User: The target is a restriction endonuclease type IV Mrr domain-containing protein from environmental samples, possibly just one domain of it.

Target sequence: MKNNELGDWGEKQTHRVLKKNGFDAYRSPGSRGPADIPAFKDEDKKWMVQVKARNNDDGILLNRNEIIKLVNHASKYGCTAVVAKLLPHTEQILNDRSNQRDPNDSGRIINNLGNYIGDDVGNGFLLTFYDIENNQRLEP

Starting minibinder: MSDAEAIRRYLKELKKDPSKREMAEELLRGAEDYDLEDIKAMLKVAIRMLGPGGISEEIAARIIAAGLTEEEFKEIIREAAR

Computed backbone of the complex, before any changes:
């Protein structure tokens, strides 16, 4: 998929997954603001999501300035600064025998303890969510 | 009071607080380009992030139930974003 199409597609898939998981969420217009998708589920899940999609695993997804802007923006609203990563890892993740599709939602991938890993969003892409300040994976 | 007037007044009250006005404007930016369902989601998110407690939930419920047209919502957003 071409890079200019991948970003828009990635935002659409992230938005869809957030809504599926009970968030009210909208895609912020174009070149405005540091967050791509403001999203609200409850008092513990108020997320300012920036989406980063790549055809390969090369390089830094967000530079220091982008991180600072997202964190400051999220802090203004009392939200978590979240990065949604879309990388072409679905096949690799499912080749690990400890991982499987959630029997209750085949788009979700879980490990052998039942813990969330990410969402298979199609085209070989795996969607994962990270709290950028704490460098911790989040479940939507 | 109509649902439109209630929503409009609530957004204006949020914007009277200088600390919330910039946030409200940032959250509501660009709604002109979205369809009705996305406008409703955007208003609900903005109200819930900026307004605490029961009043925010009441206004969110009015947005769901209002029967307002896409243009009527856009007019509310224009006024709130100004």
């Amino acid at each position: 998929m071409k890079n200019n199409e991948l970003g828009d597609w990635g935002e659409k898939q992230t938005h869809r997954v957030l809504k599926k998981n009970g968030f009210d969420a909208y895609r912020s217009p174009g070149s405005r603001g540091p967050a791509d998708i403001p999203a609200f589920k409850d008092e513990d899940k108020k997320w300012m999501v920036q989406v980063k999609a790549r055809n390969n695993d090369d390089g830094i997804l967000l530079n220091r300035n982008e991180i600072i802007k997202l964190v400051n923006h999220a802090s203004k609203y009392g939200c978590t600064a979240v990065v949604a990563k879309l990388l072409p890892h679905t096949e690799q993740i499912l080749n690990d025998r400890s991982n499987q599709r959630d029997p209750n939602d085949s788009g979700r991938i879980i490990n052998n303890l039942g813990n969330y890993i990410g969402d298979d969003v199609g085209n070989g892409f795996l969607l994962t969510f990270y709290d950028i300040e704490n460098n911790q994976r989040l479940e939507p | 009071m109509s649902d439109a007037e209630a929503i409009r007044r609530y957004l204006k009250e949020l914007k009277k607080d200088p600390s919330k006005r910039e946030m409200a404007e940032e959250l509501l930016r660009g709604a002109e380009d979205y369809d009705l369902e996305d406008i409703k989601a955007m208003l609900k998110v903005a109200i819930r992030m900026l307004g605490p407690g029961g009043i925010s939930e009441e206004i969110a419920a009015r947005i769901i139930a209002a029967g307002l047209t896409e243009e009527e919502f856009k007019e509310i957003i224009r006024e709130a974003a100004r």

Model: Every structure and effect here is a computed prediction, with no experimental confirmation.

User: Binder Ala41, in helix 3, grazes target Ala25. Does predicted binding survive Ala41Gly intact?

Model: No, it weakens sharply, and no reliable pose emerges. So small a contact hardly explains this; glycine may destabilize the helix.

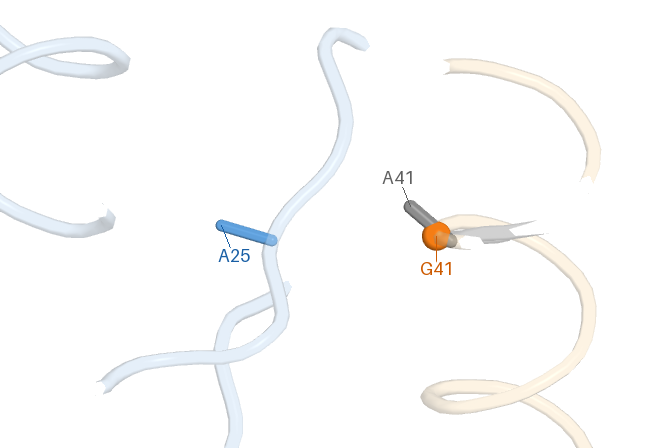
Ala41Gly beside target Ala25, with old side chains gray, new ones orange and target residues blue. The close-ups each come from a single predicted structure, whose polar contacts are dashed; a bond that most other predictions lack is treated as absent in the text.

User: Binder Leu27, in helix 2, makes a backbone hydrogen bond with target Tyr26 and rests against Pro38 and Tyr77. In helix 3, Met42 meets target Tyr26 and Lys44 salt-bridges target Asp24. Does Leu27Ala/Met42Ser/Lys44Asn make a better binder?

Model: No, a far worse one is predicted, without a dependable pose. Losing hydrophobic bulk and a charge together probably strips away too much.

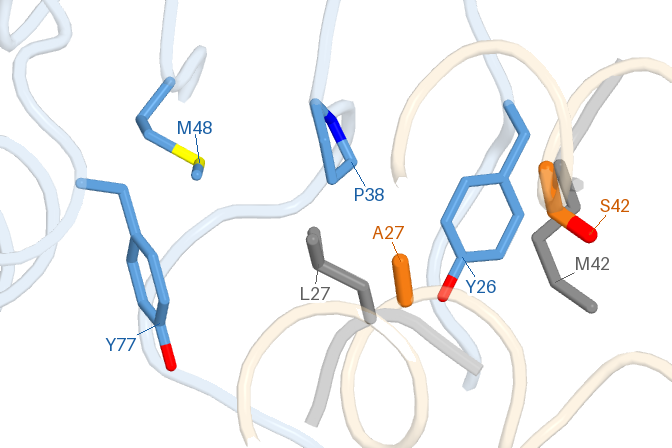
Leu27Ala and Met42Ser with target Tyr26, Pro38, Met48 and Tyr77.

User: Binder Met23, in helix 2, lies against target Lys76 and Tyr77, and loop residue Gly30 brushes target Pro29. Does Met23Phe/Leu27Lys/Gly30Ile compromise recognition?

Model: Yes, severely in the prediction, which cannot place the binder with confidence. A charge in Leu27's hydrophobic niche is one suspect, though the added bulk elsewhere could also matter.

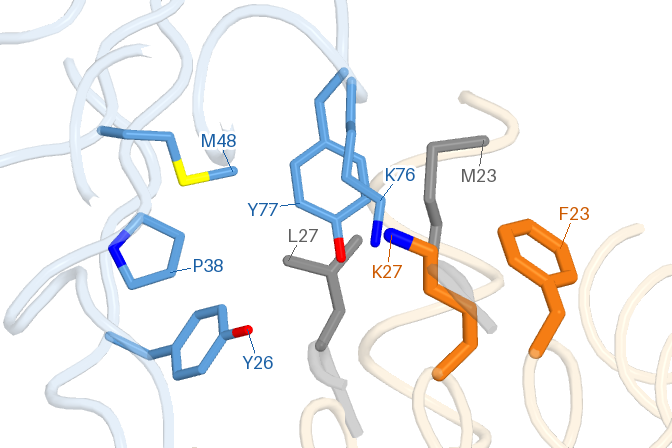
Leu27Lys and Met23Phe, overlaid on the template's pose, near target Tyr26, Pro38, Lys76 and Tyr77.

User: Binder Glu26, in helix 2, salt-bridges target Lys76 and hydrogen-bonds to Tyr77. Loop residue Arg29 lies against target Arg32 despite their like charges. Does binding survive Glu26Asp/Leu27Asp/Arg29Gln?

Model: No, it is predicted to weaken greatly, with no convincing pose. Any relief of repulsion may be outweighed by shortening Glu26 and charging position 27.

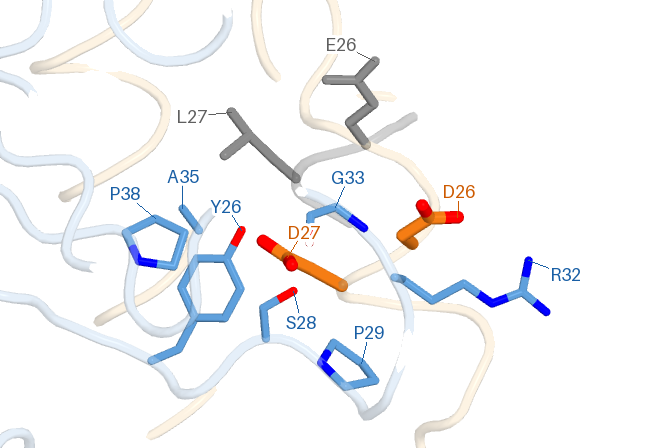
Leu27Asp and Glu26Asp, overlaid on the template's pose, near target Tyr26, Pro29, Arg32 and Pro38.

User: Binder Tyr34, in the loop, hydrogen-bonds to the backbone of target Arg27. Does Tyr34Gln improve the binder?

Model: Yes, by a large predicted margin, and this variant becomes the template. Gln34 settles against target Pro29, as does binder Met42. A slimmer, flexible side chain may let the binder sit closer to this target loop.

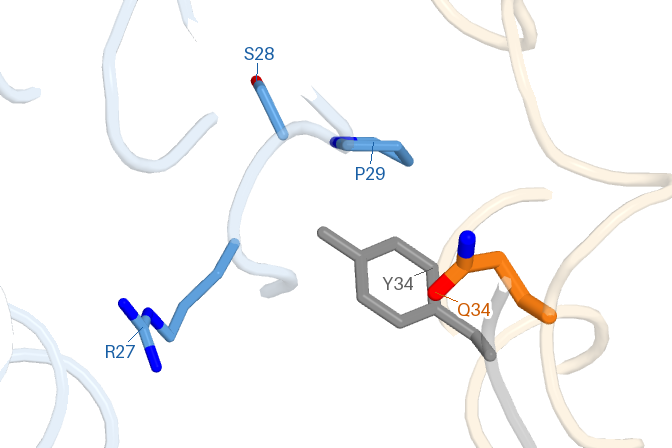
Tyr34Gln with target Arg27, Ser28 and Pro29.

User: In the template's helix 3, Ala41 skims target Ala25 and Tyr26, Lys44 leans on target Asp24, and Arg48 salt-bridges that aspartate while touching target Phe40. Does Ala41Asp/Lys44Leu/Arg48His compromise recognition?

Model: Yes, predicted recognition falls steeply and the pose becomes uncertain. Removing positive charges and adding a negative one near target Asp24 plausibly turns attraction into repulsion.

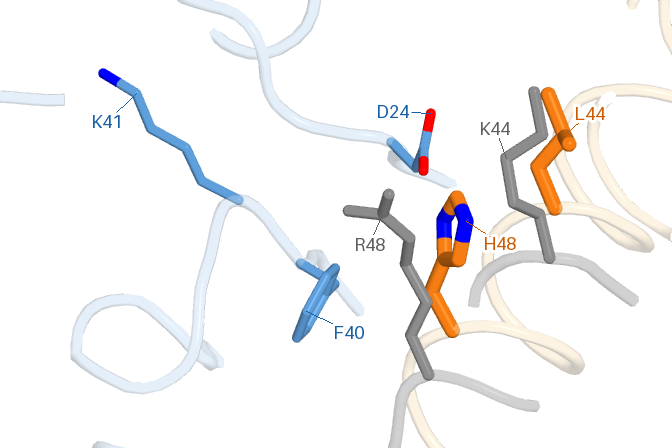
Arg48His and Lys44Leu with target Asp24, Phe40 and Lys41.

User: Does binding survive Leu27Ile/Ala41Phe/Arg48Ile, at the binder positions facing target Tyr77, Ala25 and Asp24 respectively?

Model: No, it is modelled as much weaker, with no trustworthy pose. Phenylalanine may not fit alanine's space, and isoleucine cannot replace Arg48's salt bridge, but the causes are inseparable here.

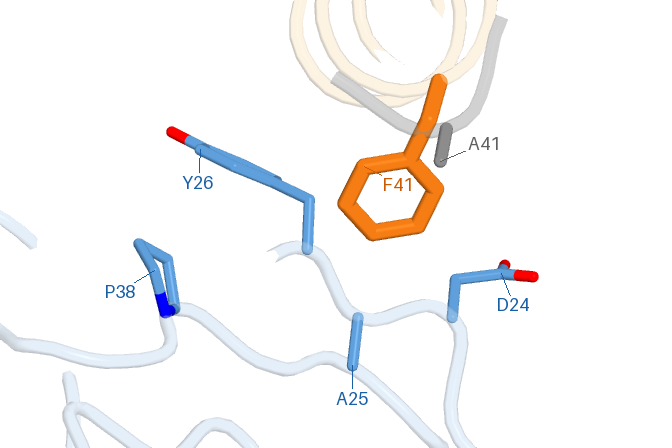
Ala41Phe, overlaid on the template's pose, with target Asp24, Ala25, Tyr26 and Pro38.

User: Binder Met49, in helix 3, nestles among target Pro38, Ala39, Met48 and Cys79. Does Met49Gln make a better binder?

Model: No, a far worse one is expected, and no firm pose is found. Glutamine is similar in size, so the likely problem is burying a polar amide in a hydrophobic pocket.

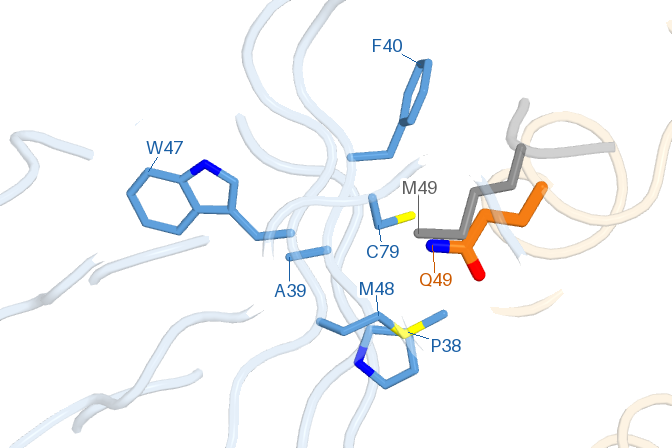
Met49Gln with target Pro38, Ala39, Phe40, Met48 and Cys79.

User: Binder Val45, also in helix 3, sits against target Asp24, Tyr26 and Pro38. Does Val45Leu compromise recognition?

Model: Yes, heavily, according to the prediction. Leu45 keeps target Tyr26 and Pro38 and reaches Ala39, but leaves Asp24. The site seems sized for valine, and a longer side chain may nudge the helix out of place.

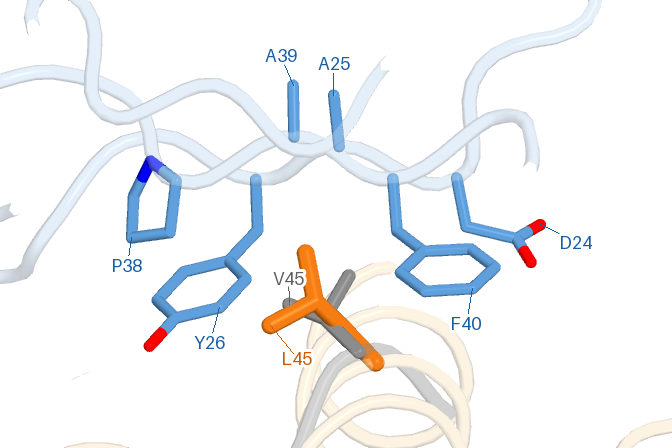
Val45Leu with target Asp24, Tyr26, Pro38 and Ala39.

User: Binder Ala31, in the loop, has no consistent target contact, while Met49 occupies the pocket by target Met48. Does binding survive Ala31Val/Met49Phe?

Model: Yes, and it is predicted to improve, making this the template. Phe49 keeps methionine's partners and adds target Phe40, Lys46 and Tyr77, although binder Arg48 loses its salt bridge to target Asp24. Val31 stays off the target, so fuller filling of the pocket is the likelier cause, though neither edit is tested alone.

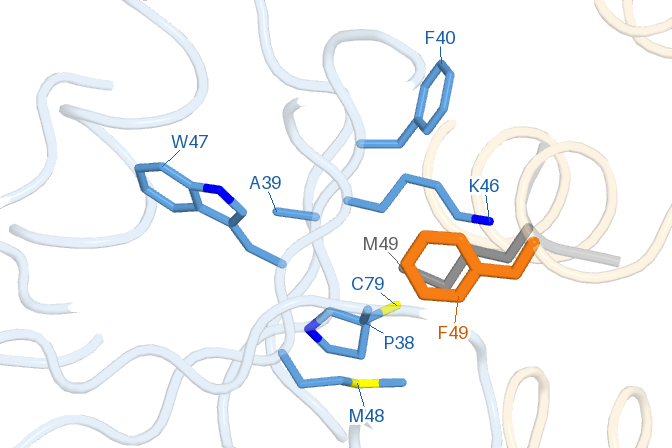
Met49Phe with target Pro38, Phe40, Lys46, Met48 and Cys79.

User: In binder helix 3, Glu37 makes no lasting contact and Asp38 just reaches target His15. Does Glu37Asp/Asp38Ser make a better binder?

Model: No, it is predicted to be about the same, so the template stays. Ser38 grazes target His15 and Tyr26. Binder Gln34 gains a hydrogen bond to target Arg27's backbone and Lys44 a salt bridge to Asp24, while Met42 leaves target Pro29 and Val45 leaves Pro38. These shifts may cancel.

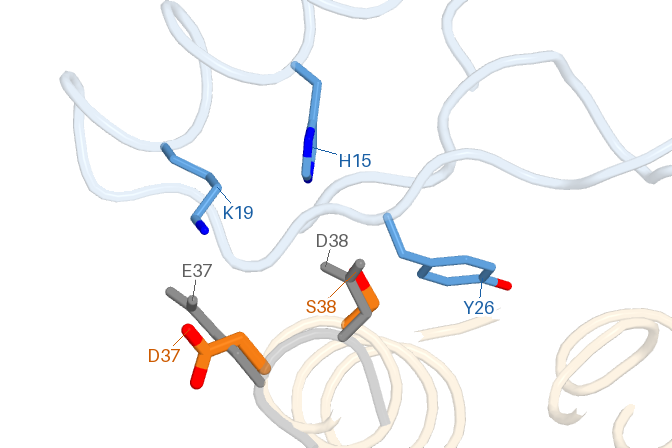
Asp38Ser and Glu37Asp with target His15, Lys19 and Tyr26.

User: Binder Met23 rests on target Lys76 and Tyr77, with a backbone hydrogen bond to the latter. Gly53 and Ile64, in helix 4, have no regular target contact. Does Met23Gly/Gly53Ala/Ile64Glu compromise recognition?

Model: No, predicted recognition improves, and this becomes the template. Gly23 only brushes target Tyr77, Ala53 grazes target Glu43, and Glu64 stays clear. Binder Lys44 and Arg48 both regain salt bridges to target Asp24, while Met42 leaves target Pro29. The binder may seat itself better, but no single edit can take the credit.

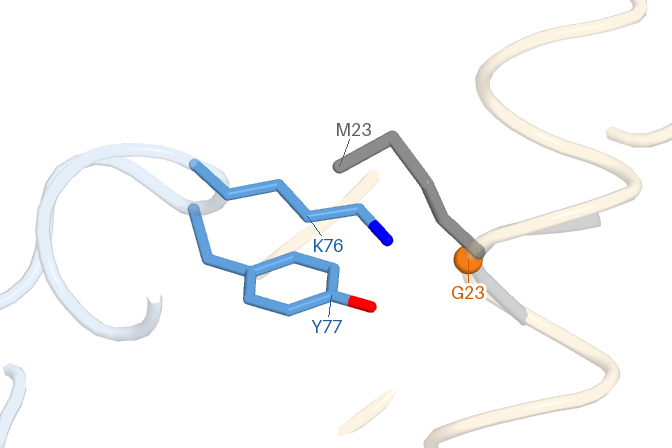
Met23Gly with target Lys76 and Tyr77.

User: Binder Gly30 lightly touches target Pro29. Does binding survive Gly30Asn?

Model: Yes, predicted binding is essentially unchanged, and the template stays. Asn30 lies against target Pro29 and hydrogen-bonds to its backbone, and binder Ala41 meets target Asp24. The new bond may simply replace one with water.

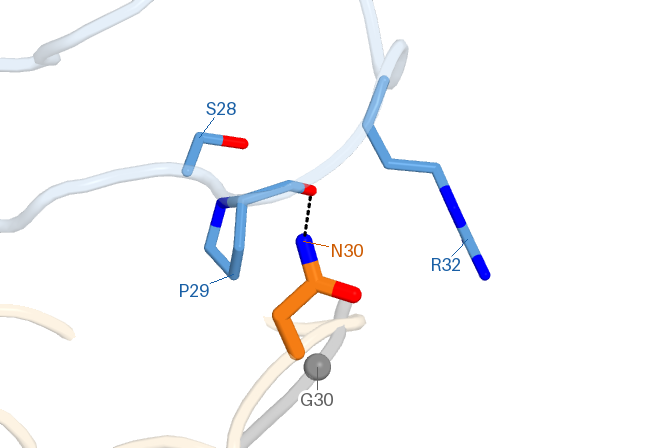
Gly30Asn with target Ser28, Pro29 and Arg32.

User: Binder Phe73, in helix 5, has no persistent target contact. Does Phe73Leu make a better binder?

Model: No, the prediction is much the same, and the edit is not kept. Leu73 also stays off the target and presumably serves the fold about as well.

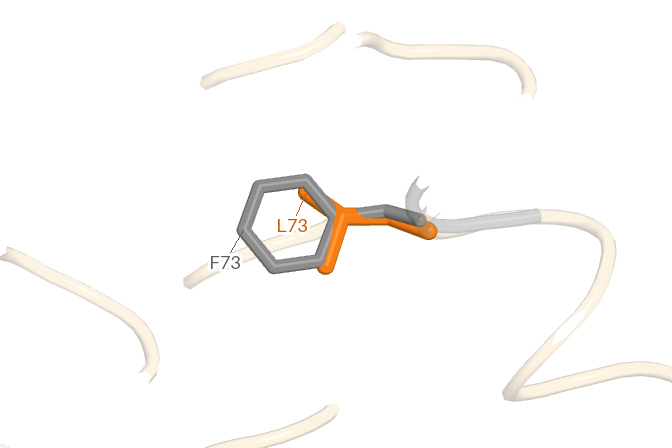
Phe73Leu, with no target residue near enough to draw.

User: Binder Glu22, in helix 2, now only grazes target Lys76, and Phe49 fills the pocket by target Met48. Does Glu22Ala/Phe49Tyr compromise recognition?

Model: Yes, a large loss is predicted. Ala22 still grazes target Lys76. Tyr49 hydrogen-bonds to the backbones of target Ala39 and Trp47 but loses its packing with Pro38, Ala39 and Tyr77. Binder Glu26 loses its salt bridge to target Lys76, Leu27 leaves Tyr77, and Arg29's charge moves away from Arg32. Accommodating the hydroxyl may displace helix 2, though Glu22Ala could contribute.

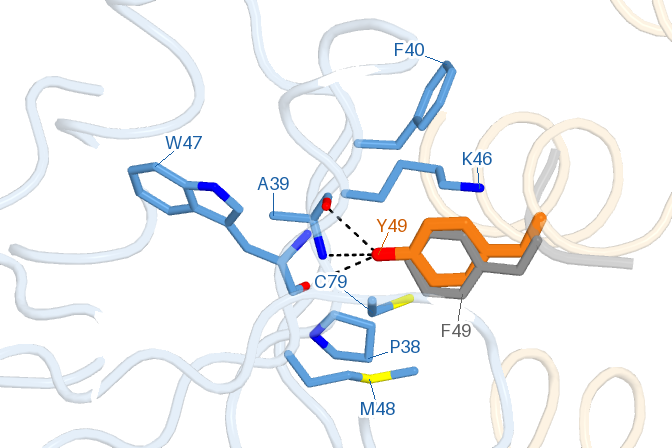
Phe49Tyr with target Ala39, Phe40, Trp47, Met48 and Cys79.

User: Binder Glu26 now hydrogen-bonds to target His73 and Tyr77 and salt-bridges Lys76. In helix 3, Asp38 skims target His15, Ala25 and Tyr26, and Leu50 rests on target Tyr77. Does binding survive Glu26Asp/Asp38Asn/Leu50Tyr?

Model: No, it drops sharply in the prediction, leaving no reliable pose. Aspartate may fall short of glutamate's partners, and Tyr50 may crowd target Tyr77.

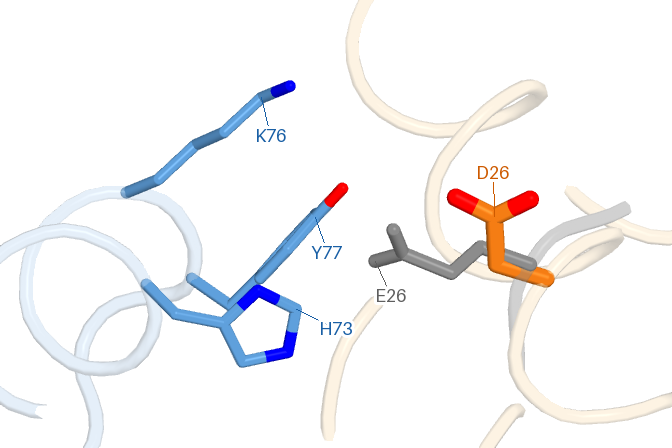
Glu26Asp with target His73, Lys76 and Tyr77.

User: Binder Glu22 and Glu26 both face target Lys76. Does Glu22Ser/Glu26Gly make a better binder?

Model: No, a far worse one is predicted, with no settled pose. Losing Glu26's polar network probably matters most, since Glu22 hardly makes contact, and glycine may also loosen the helix.

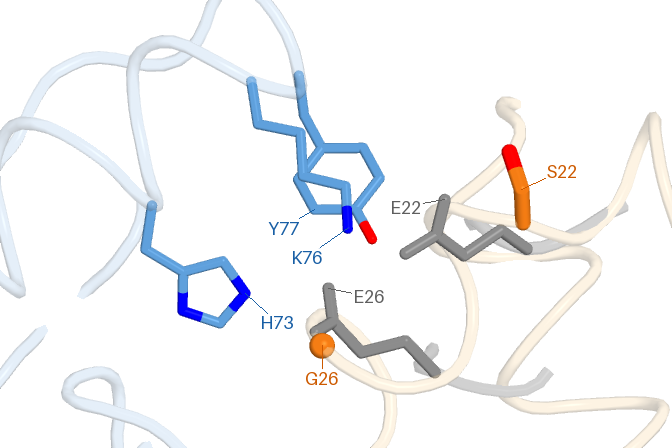
Glu26Gly and Glu22Ser, overlaid on the template's pose, with target His73, Lys76 and Tyr77.

User: Binder Pro18, in helix 2, makes no stable target contact. Does Pro18Glu compromise recognition?

Model: Yes, predicted recognition is worse. Glu18 stays off the target too, yet binder Arg48 loses its salt bridge to target Asp24, while Met42 returns to target Pro29. The effect looks indirect; proline may help set the helix's position.

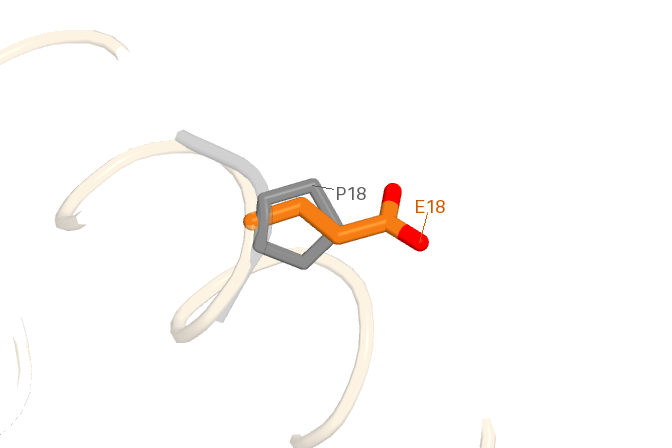
Pro18Glu, with no target residue within drawing range.

User: Binder Arg29 still lies against target Arg32, and Phe49 sits in the pocket by target Met48. Does binding survive Arg29Lys/Phe49Trp?

Model: No, it is expected to weaken greatly, and no credible pose appears. Lysine preserves the charge, so an oversized tryptophan is the likelier culprit, though this variant cannot prove it.

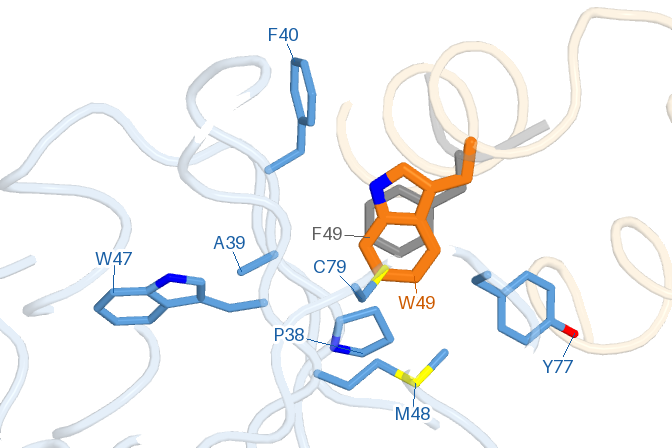
Phe49Trp with target Pro38, Phe40, Met48, Tyr77 and Cys79.

User: Which design comes out best, and what does this target want?

Model: The best carries Met23Gly/Ala31Val/Tyr34Gln/Met49Phe/Gly53Ala/Ile64Glu. Its modelled interface is confident, and its predicted binding is far better than at the start.

Final sequence: MSDAEAIRRYLKELKKDPSKREGAEELLRGVEDQDLEDIKAMLKVAIRFLGPAGISEEIAARIEAAGLTEEEFKEIIREAAR

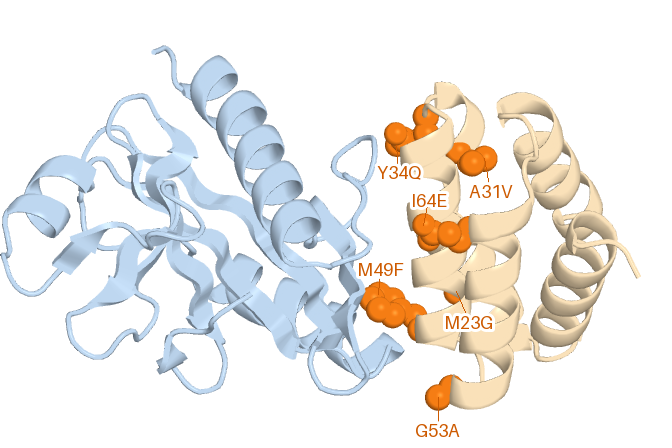
The final complex, target pale blue and binder pale orange, with side chains that differ from the start as orange spheres.

The predictions favor a closely fitted hydrophobic center. Binder position 49 does best as phenylalanine, in the pocket around target Pro38, Phe40, Met48 and Cys79. Methionine is workable, whereas variants with glutamine, tyrosine or tryptophan fare badly. Position 45 prefers valine to leucine, and position 41 alanine to glycine. Binder Leu27, Met42 and Leu50 cover target Tyr26 and Tyr77 and seem worth keeping, although they change only alongside other edits.

Around that center, the predictions favor long, complementary charges: binder Glu26 toward target His73, Lys76 and Tyr77, and binder Lys44 and Arg48 toward target Asp24. Position 34 does better as glutamine than tyrosine, and in the final model it hydrogen-bonds to target Arg27's backbone. Binder Pro18 is worth retaining, while positions 30, 37, 38 and 73 tolerate modest changes. The predictions argue against putting polar groups in the hydrophobic center, overfilling it, or trimming the charged side chains around it.